The target is a histidine kinase from Chitinophagaceae.

Target sequence: MKSLSITLPATPTIAPTGTTNNVSLYQLVDQLMNSFIPLAVNQHSFIINDVKETFQLHADEQVLAFVIGNLLNNAINCSHNACIRIEAESKPEGVQIRVRNNASNYYSTIAHGFSEVVAAARSLGGHINIYNQRHEGTVITFSMAA

Starting binder sequence: MEELIKEVLEFFEEFIELAKENGPEDAEYLKNAKEMMEEFKKKPKKYLSQFLRHKKAFRAENN

All structures here are computed, and the effects on binding are predictions that no experiment has checked.

## Variant 1

F11Y+Y29F+F58P+E61Q is predicted to bind worse than the starting design, which remains the template, the design on which the next edits are made. Binder Tyr11 keeps the contact with target Phe46, and binder Phe29 extends its reach from target Asn81 to Ala82 and Cys83. In the binder's third helix, positions 58 and 61 both let go of target Val41, with Pro58 meeting target Pro38 instead. Proline lacks the backbone NH that a helix uses for hydrogen bonding, making it a plausible cause of the decline.

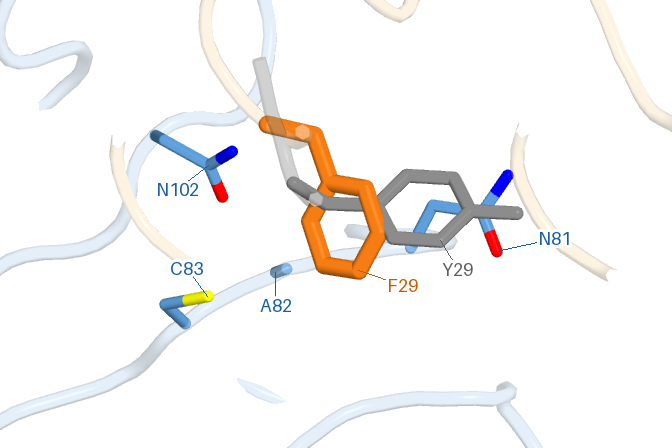
Y29F beside target Asn81, Ala82 and Cys83, with the old side chain gray, the new one orange and target residues blue. In every panel, a dashed line is a polar contact in that particular model; a bond that most other predictions lack is treated as absent in the text.

## Variant 2

With Y29I+F51H+A57L+E61D, the binder is far less likely to bind, by the model. It cannot be placed reliably, so only the old contacts offer clues. Binder Phe51 lies against target Phe46 and Ile48, where a more polar histidine may fit poorly. The other edits alter side chains that meet target Asn81 and Val41, and could also contribute.

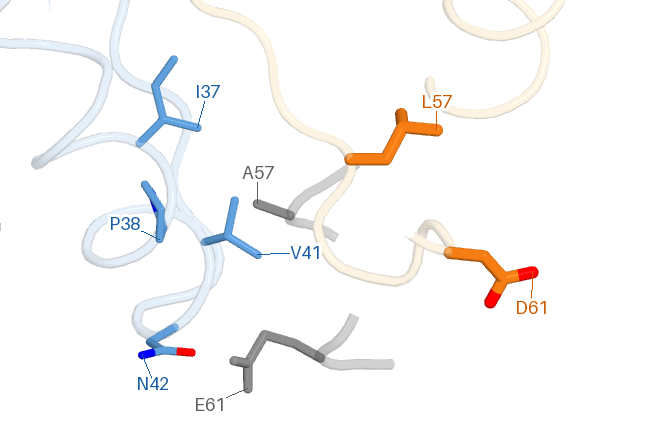
A57L+E61D near target Ile37, Pro38, Val41 and Asn42, with the variant laid onto the template's pose.

## Variant 3

Q50F+H54E+A57N+F58V is predicted to bind worse. In the template, binder Gln50 and His54 hydrogen-bond to the backbone of a target strand, at Asn49 and Ile47 respectively. Both bonds disappear and the binder shifts: its Phe50 spreads over target Ile37, Val41 and Phe46, its Glu54 bonds to target His44, and its Asn57 bonds to the target Val41 backbone. Binder Val58 finds no stable partner, and the first helix leaves target Phe46. The new contacts apparently cannot replace the original anchoring.

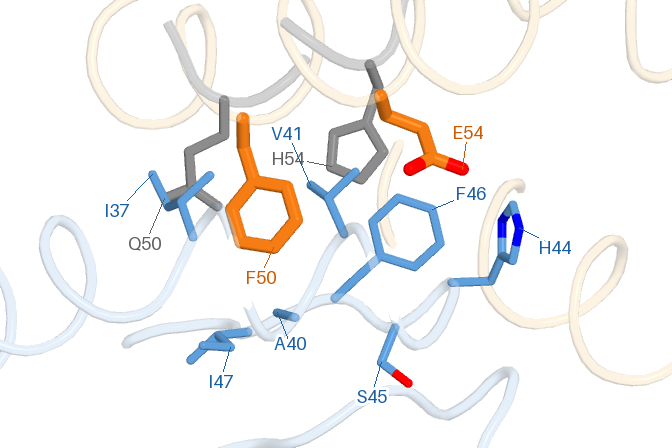
Q50F+H54E near target Ile37, Val41, His44, Phe46 and Ile47, with the old binder laid onto the new pose.

## Variant 4

M36L alone makes the design far more likely to bind, by the model, and this variant becomes the template. Met36, in the binder's second helix, touches target Ile48 and Cys83; leucine keeps both and adds target Phe46. Binder Tyr29 also moves from target Asn81 onto His44 and Phe46, while binder Phe11 and Phe12 leave that phenylalanine. Leucine is branched and less flexible than methionine, and probably fits this hydrophobic strand surface more snugly.

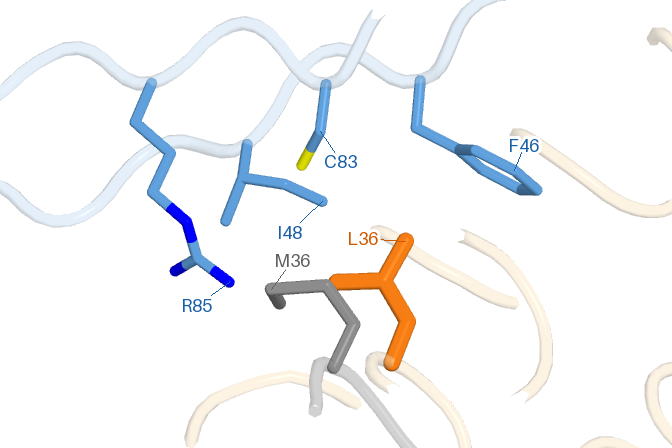
M36L beside target Phe46, Ile48, Cys83 and Arg85.

## Variant 5

E61L leaves predicted binding about the same and is not kept. Near the end of the binder's third helix, glutamate and leucine both rest against target Val41. The carbon portion of glutamate may already supply what this contact needs.

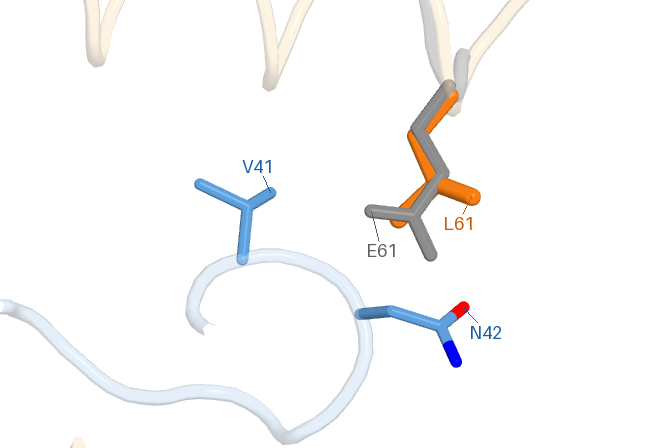
E61L beside target Val41 and Asn42.

## Variant 6

F15Y+E25D+E39Q+E61R is about as likely to bind as the template, by the model, so the template stays. Binder Tyr15 still meets target Phe46, while position 25 loses its backbone hydrogen bond to target Asn81. Binder Gln39 trades a salt bridge with target Arg85 for hydrogen bonds to Asp50 and Arg85, and binder Arg61 adds a bond to target Asn42. These polar gains and losses may cancel, or each may matter little.

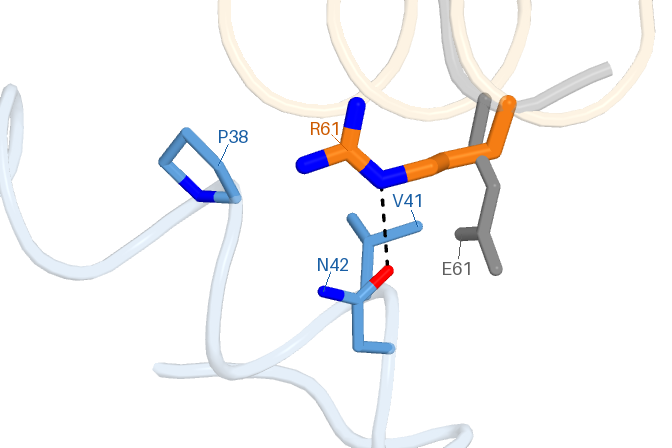
E61R beside target Pro38, Val41 and Asn42.

## Variant 7

Predicted binding is essentially unchanged by L18F+E21R+E28Q+R53M, and none of these edits carries forward. Binder positions 18 and 21 have no lasting target contact, and position 28 stays against target Asn81. Binder Arg53 gives up a salt bridge with target Asp30 and a hydrogen bond to Asn34, whereas methionine lies along target Asn34 and Ile37. Nonpolar packing may make up for the lost polar bonds.

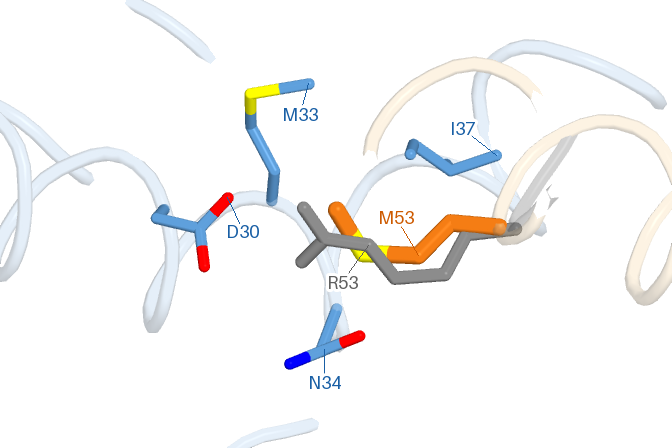
R53M near target Asp30, Met33, Asn34 and Ile37.

## Variant 8

E25L+F51L+R53A+E61I is predicted to bind better and becomes the template. Binder position 51 switches from target Ile48 to Phe46, and binder Ile61 covers target Asn42 as well as Val41. Binder Ala53 meets target Ile37 in place of arginine's polar bonds, while binder Leu25 only grazes target Asn81. The first helix also gains contact with target His44, Ser45 and Phe46. Improved hydrophobic fit is a reasonable explanation, though no single edit can take the credit.

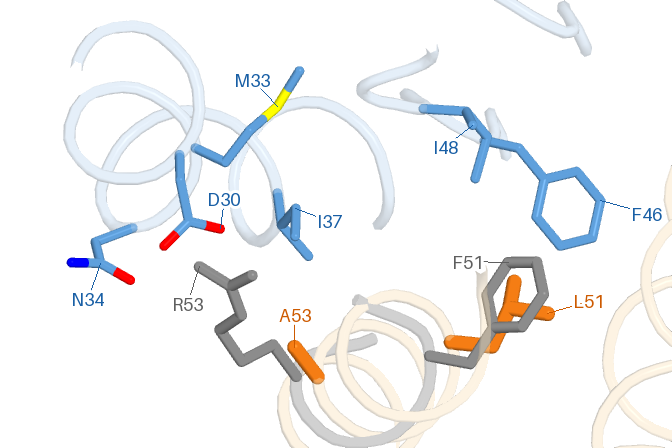
R53A+F51L near target Asp30, Asn34, Ile37, Phe46 and Ile48.

## Variant 9

The reversal L25E makes no real difference to predicted binding, and the template keeps leucine. This binder loop position is peripheral: leucine brushes target Asn81, and glutamate brushes target Ser104. The gain in variant 8 therefore probably comes from among its other edits.

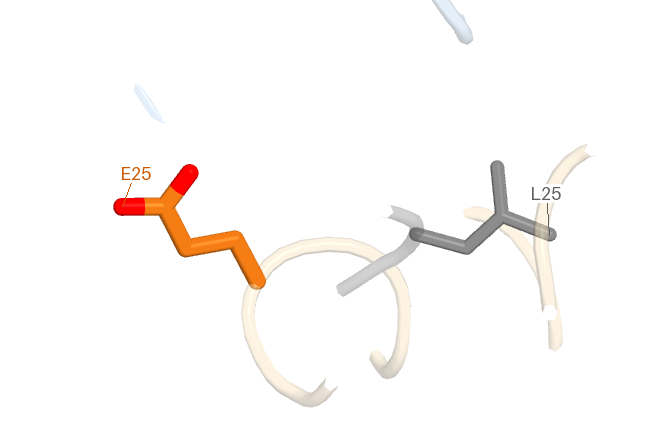
L25E, with the old binder laid onto the new pose and no target residue near enough to draw.

## Variant 10

By the model, F11L+L18V+L25M+N32H is less likely to bind. Binder Leu11, Val18 and His32 keep their predecessors' target partners, namely Phe46, His44, and Cys83 with Asn102, and binder Met25 gains a backbone bond to target Ser104. These contacts do not explain the decline. The cost may be indirect, since binder Tyr29 loses its hold on target His44 and Phe46.

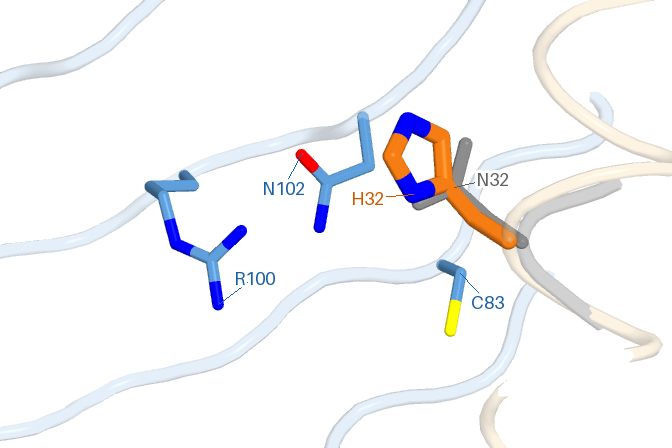
N32H beside target Cys83, Arg100 and Asn102.

## Variant 11

F11I+E28K+Y29E+L51K is predicted to bind far worse. No dependable bound arrangement emerges, but in the template both Tyr29 and Leu51 of the binder press against target Phe46. Charged replacements would have to shed water to cover that ring, a likely penalty, although the other two edits cannot be excluded.

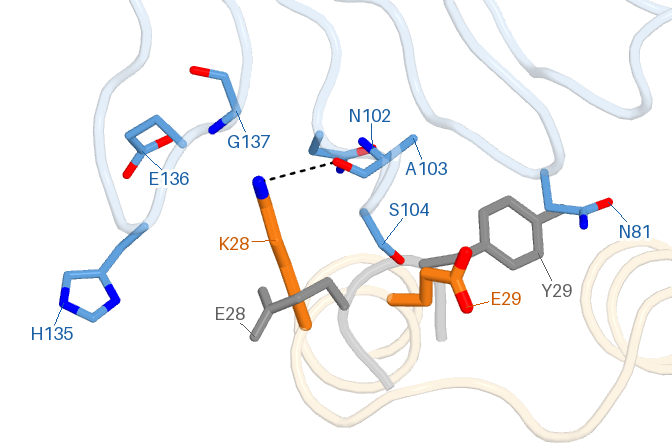
E28K+Y29E near target Asn81, Asn102, Ser104 and Glu136.

## Variant 12

For Y29D+A33S+L36D+A53L, the prediction is much worse binding. Binder Asp29 bonds to target Ser104 and abandons tyrosine's contacts around target Phe46, and binder Ser33 loses alanine's faint touch on the same ring. Binder Asp36 forms a salt bridge with target Arg85 but leaves Phe46 and Ile48, while binder Leu53 stays on target Ile37. The new polar bonds seem a poor exchange for hydrophobic packing.

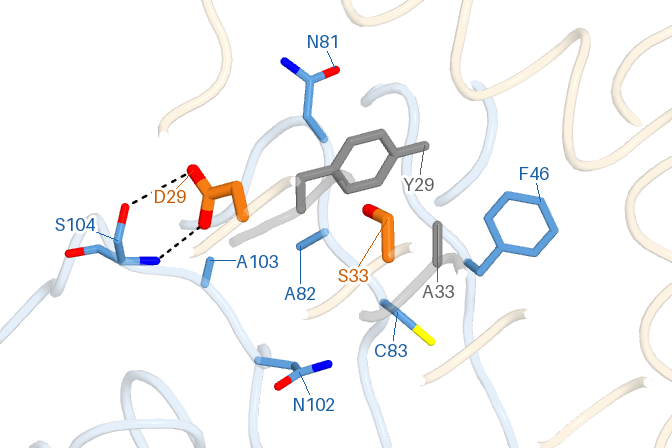
Y29D+A33S near target Phe46, Asn81, Ala82 and Ser104.

## Variant 13

N22L+E35W+F58L makes binding less likely, by the model. Binder Trp35 gains packing against target Cys83 and Arg85, binder Leu58 still reaches target Val41, and binder Leu22 loses a marginal contact with target His44. Elsewhere in the first helix, Phe15 and Ala19 also withdraw from target His44. That loosening may outweigh what tryptophan adds, but the contacts single out no edit.

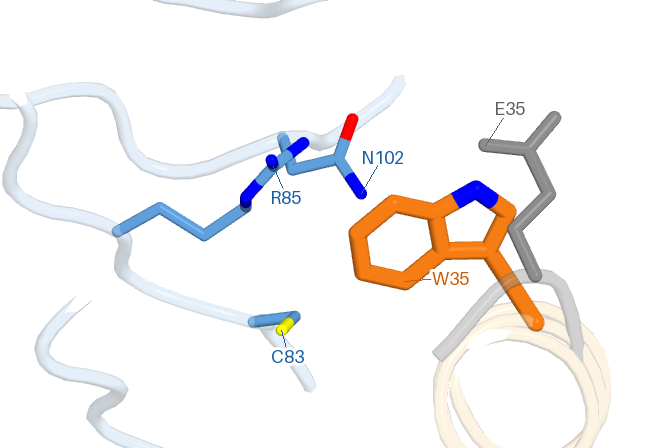
E35W beside target Cys83, Arg85 and Asn102.

## Variant 14

On its own, L36K is predicted to make binding far worse. Binder Lys36 keeps target Ile48 and gains a salt bridge with Asp50, but loses target Phe46 and Cys83 and sits near the positive charge of Arg85. The bridge between binder Glu39 and that arginine also breaks. Together with variants 4 and 12, this suggests that position 36 needs a nonpolar side chain, even though either charge can find a partner nearby.

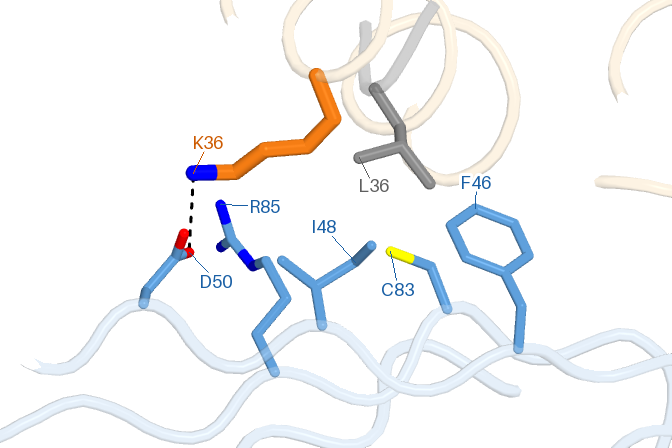
L36K among target Phe46, Ile48, Asp50, Cys83 and Arg85.

## Variant 15

F15V+L25E+A53R is more likely to bind, by the model, and all three edits enter the template. Binder Arg53 regains its salt bridge with target Asp30 and its hydrogen bond to Asn34. Binder Val15 gives up phenylalanine's broad contact and only skims target Phe46, while binder Phe11 settles onto that ring and binder Asp26 bonds to target His44. L25E alone is neutral, so the gain plausibly reflects the restored arginine, the room left by valine, or both.

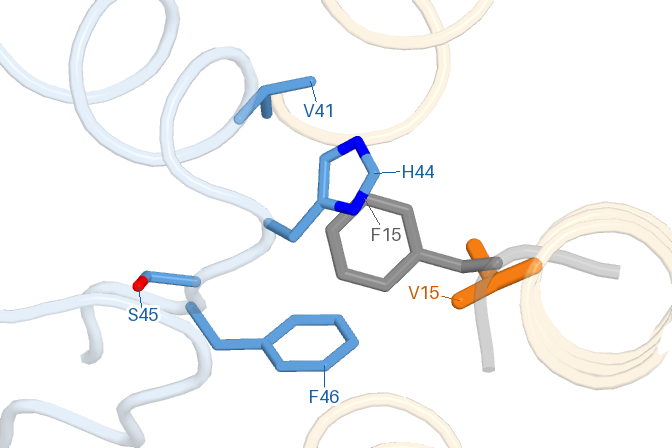
F15V near target Val41, His44, Ser45 and Phe46.

## Variant 16

With D26N, predicted binding holds level, and the template retains aspartate. Asparagine in this binder loop keeps the hydrogen bond to target His44 but loses the one to Asn81, which bonds to the backbone of binder Glu25 instead. The negative charge at position 26 thus appears dispensable.

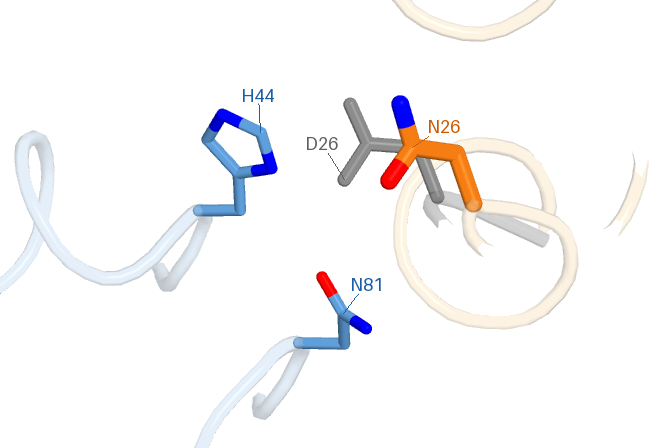
D26N beside target His44 and Asn81.

## Variant 17

N22G+R53H+F58S is far less likely to bind, by the model. Binder His53 touches target Ile37 without arginine's bonds to Asp30 and Asn34, and binder Ser58 loses target Val41. Binder Gly22 has no stable contact and may loosen the first helix; the neighboring loop's Asp26 also releases target His44. Since methionine and alanine are tolerated at position 53 in other variants, losing arginine is unlikely to be the whole explanation.

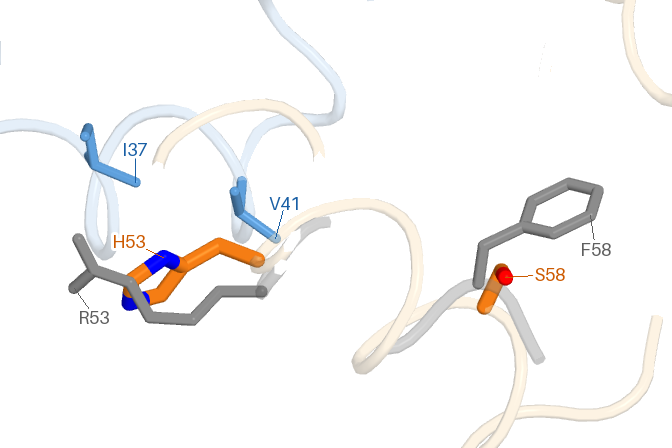
R53H+F58S near target Ile37 and Val41, with the old binder laid onto the new pose.

## Variant 18

A27E+M37K+I61Q is predicted to bind about as well as the template and is not adopted. Binder position 27 remains at the fringe of target Asn81, and binder position 37 stays off the interface. Binder Gln61 preserves the packing on target Val41 and Asn42 and adds hydrogen bonds to the target backbone at Pro38 and Asn42. Such bonds may merely replace bonds to water.

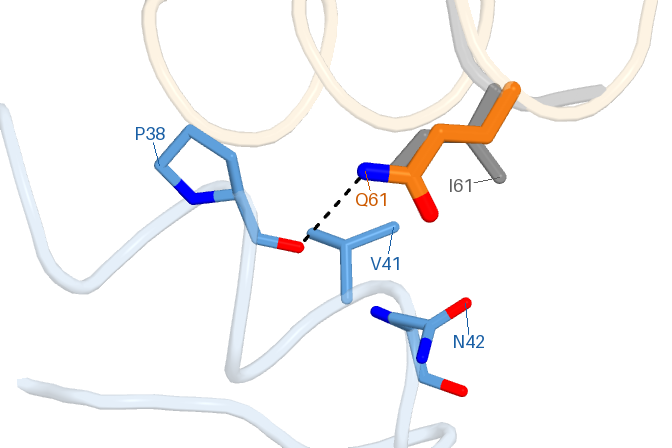
I61Q beside target Pro38, Val41 and Asn42.

## What the predictions favor

The best design is variant 15, which differs from the start by F15V+M36L+F51L+E61I and is predicted to bind far better, with a confidently modeled interface.

Final binder sequence: MEELIKEVLEFFEEVIELAKENGPEDAEYLKNAKELMEEFKKKPKKYLSQLLRHKKAFRAINN

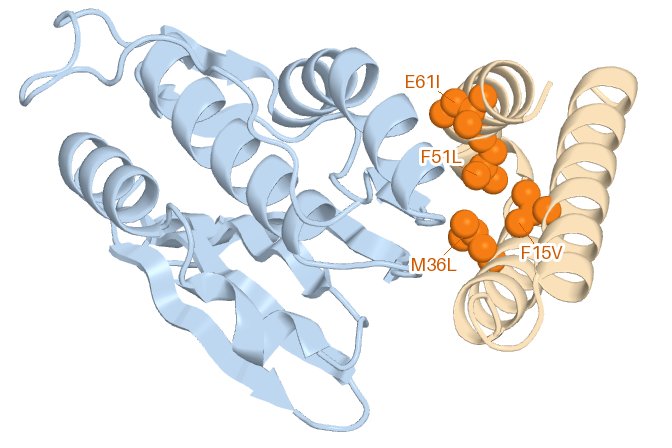
The final complex, with the target pale blue, the binder pale orange and the side chains that differ from the start as orange spheres.

Above all, the predictions favor nonpolar cover for target Phe46 and Ile48. Leucine at binder position 36 has the clearest support, from single edits, and binder Phe11, Phe12, Tyr29, Ala33 and Tyr47 share the patch. Position 51 appears to suit a hydrophobic residue, although it has no steady target contact in the final complex. Binder Tyr29 and Phe58, the latter on target Val41, are worth keeping: every variant replacing either fares worse, though always with other edits present.

Around this patch, the favored design uses binder Gln50 and His54 to hydrogen-bond to the target's strand backbone, and binder Asp26 and Asn32 to reach target His44, Asn81 and Asn102. Binder Glu39 and Arg53 pair with target Arg85 and Asp30, but neither salt bridge appears essential. Binder positions 25 and 61 accept both polar and nonpolar side chains, and position 15 need not be large.

The predictions argue most firmly against charge at binder position 36. More tentatively, they disfavor charge at 29 or 51, proline or a small residue at 58, and loss of the bonds to the target strand. An added salt bridge or hydrogen bond is not expected to repay the loss of packing on target Phe46.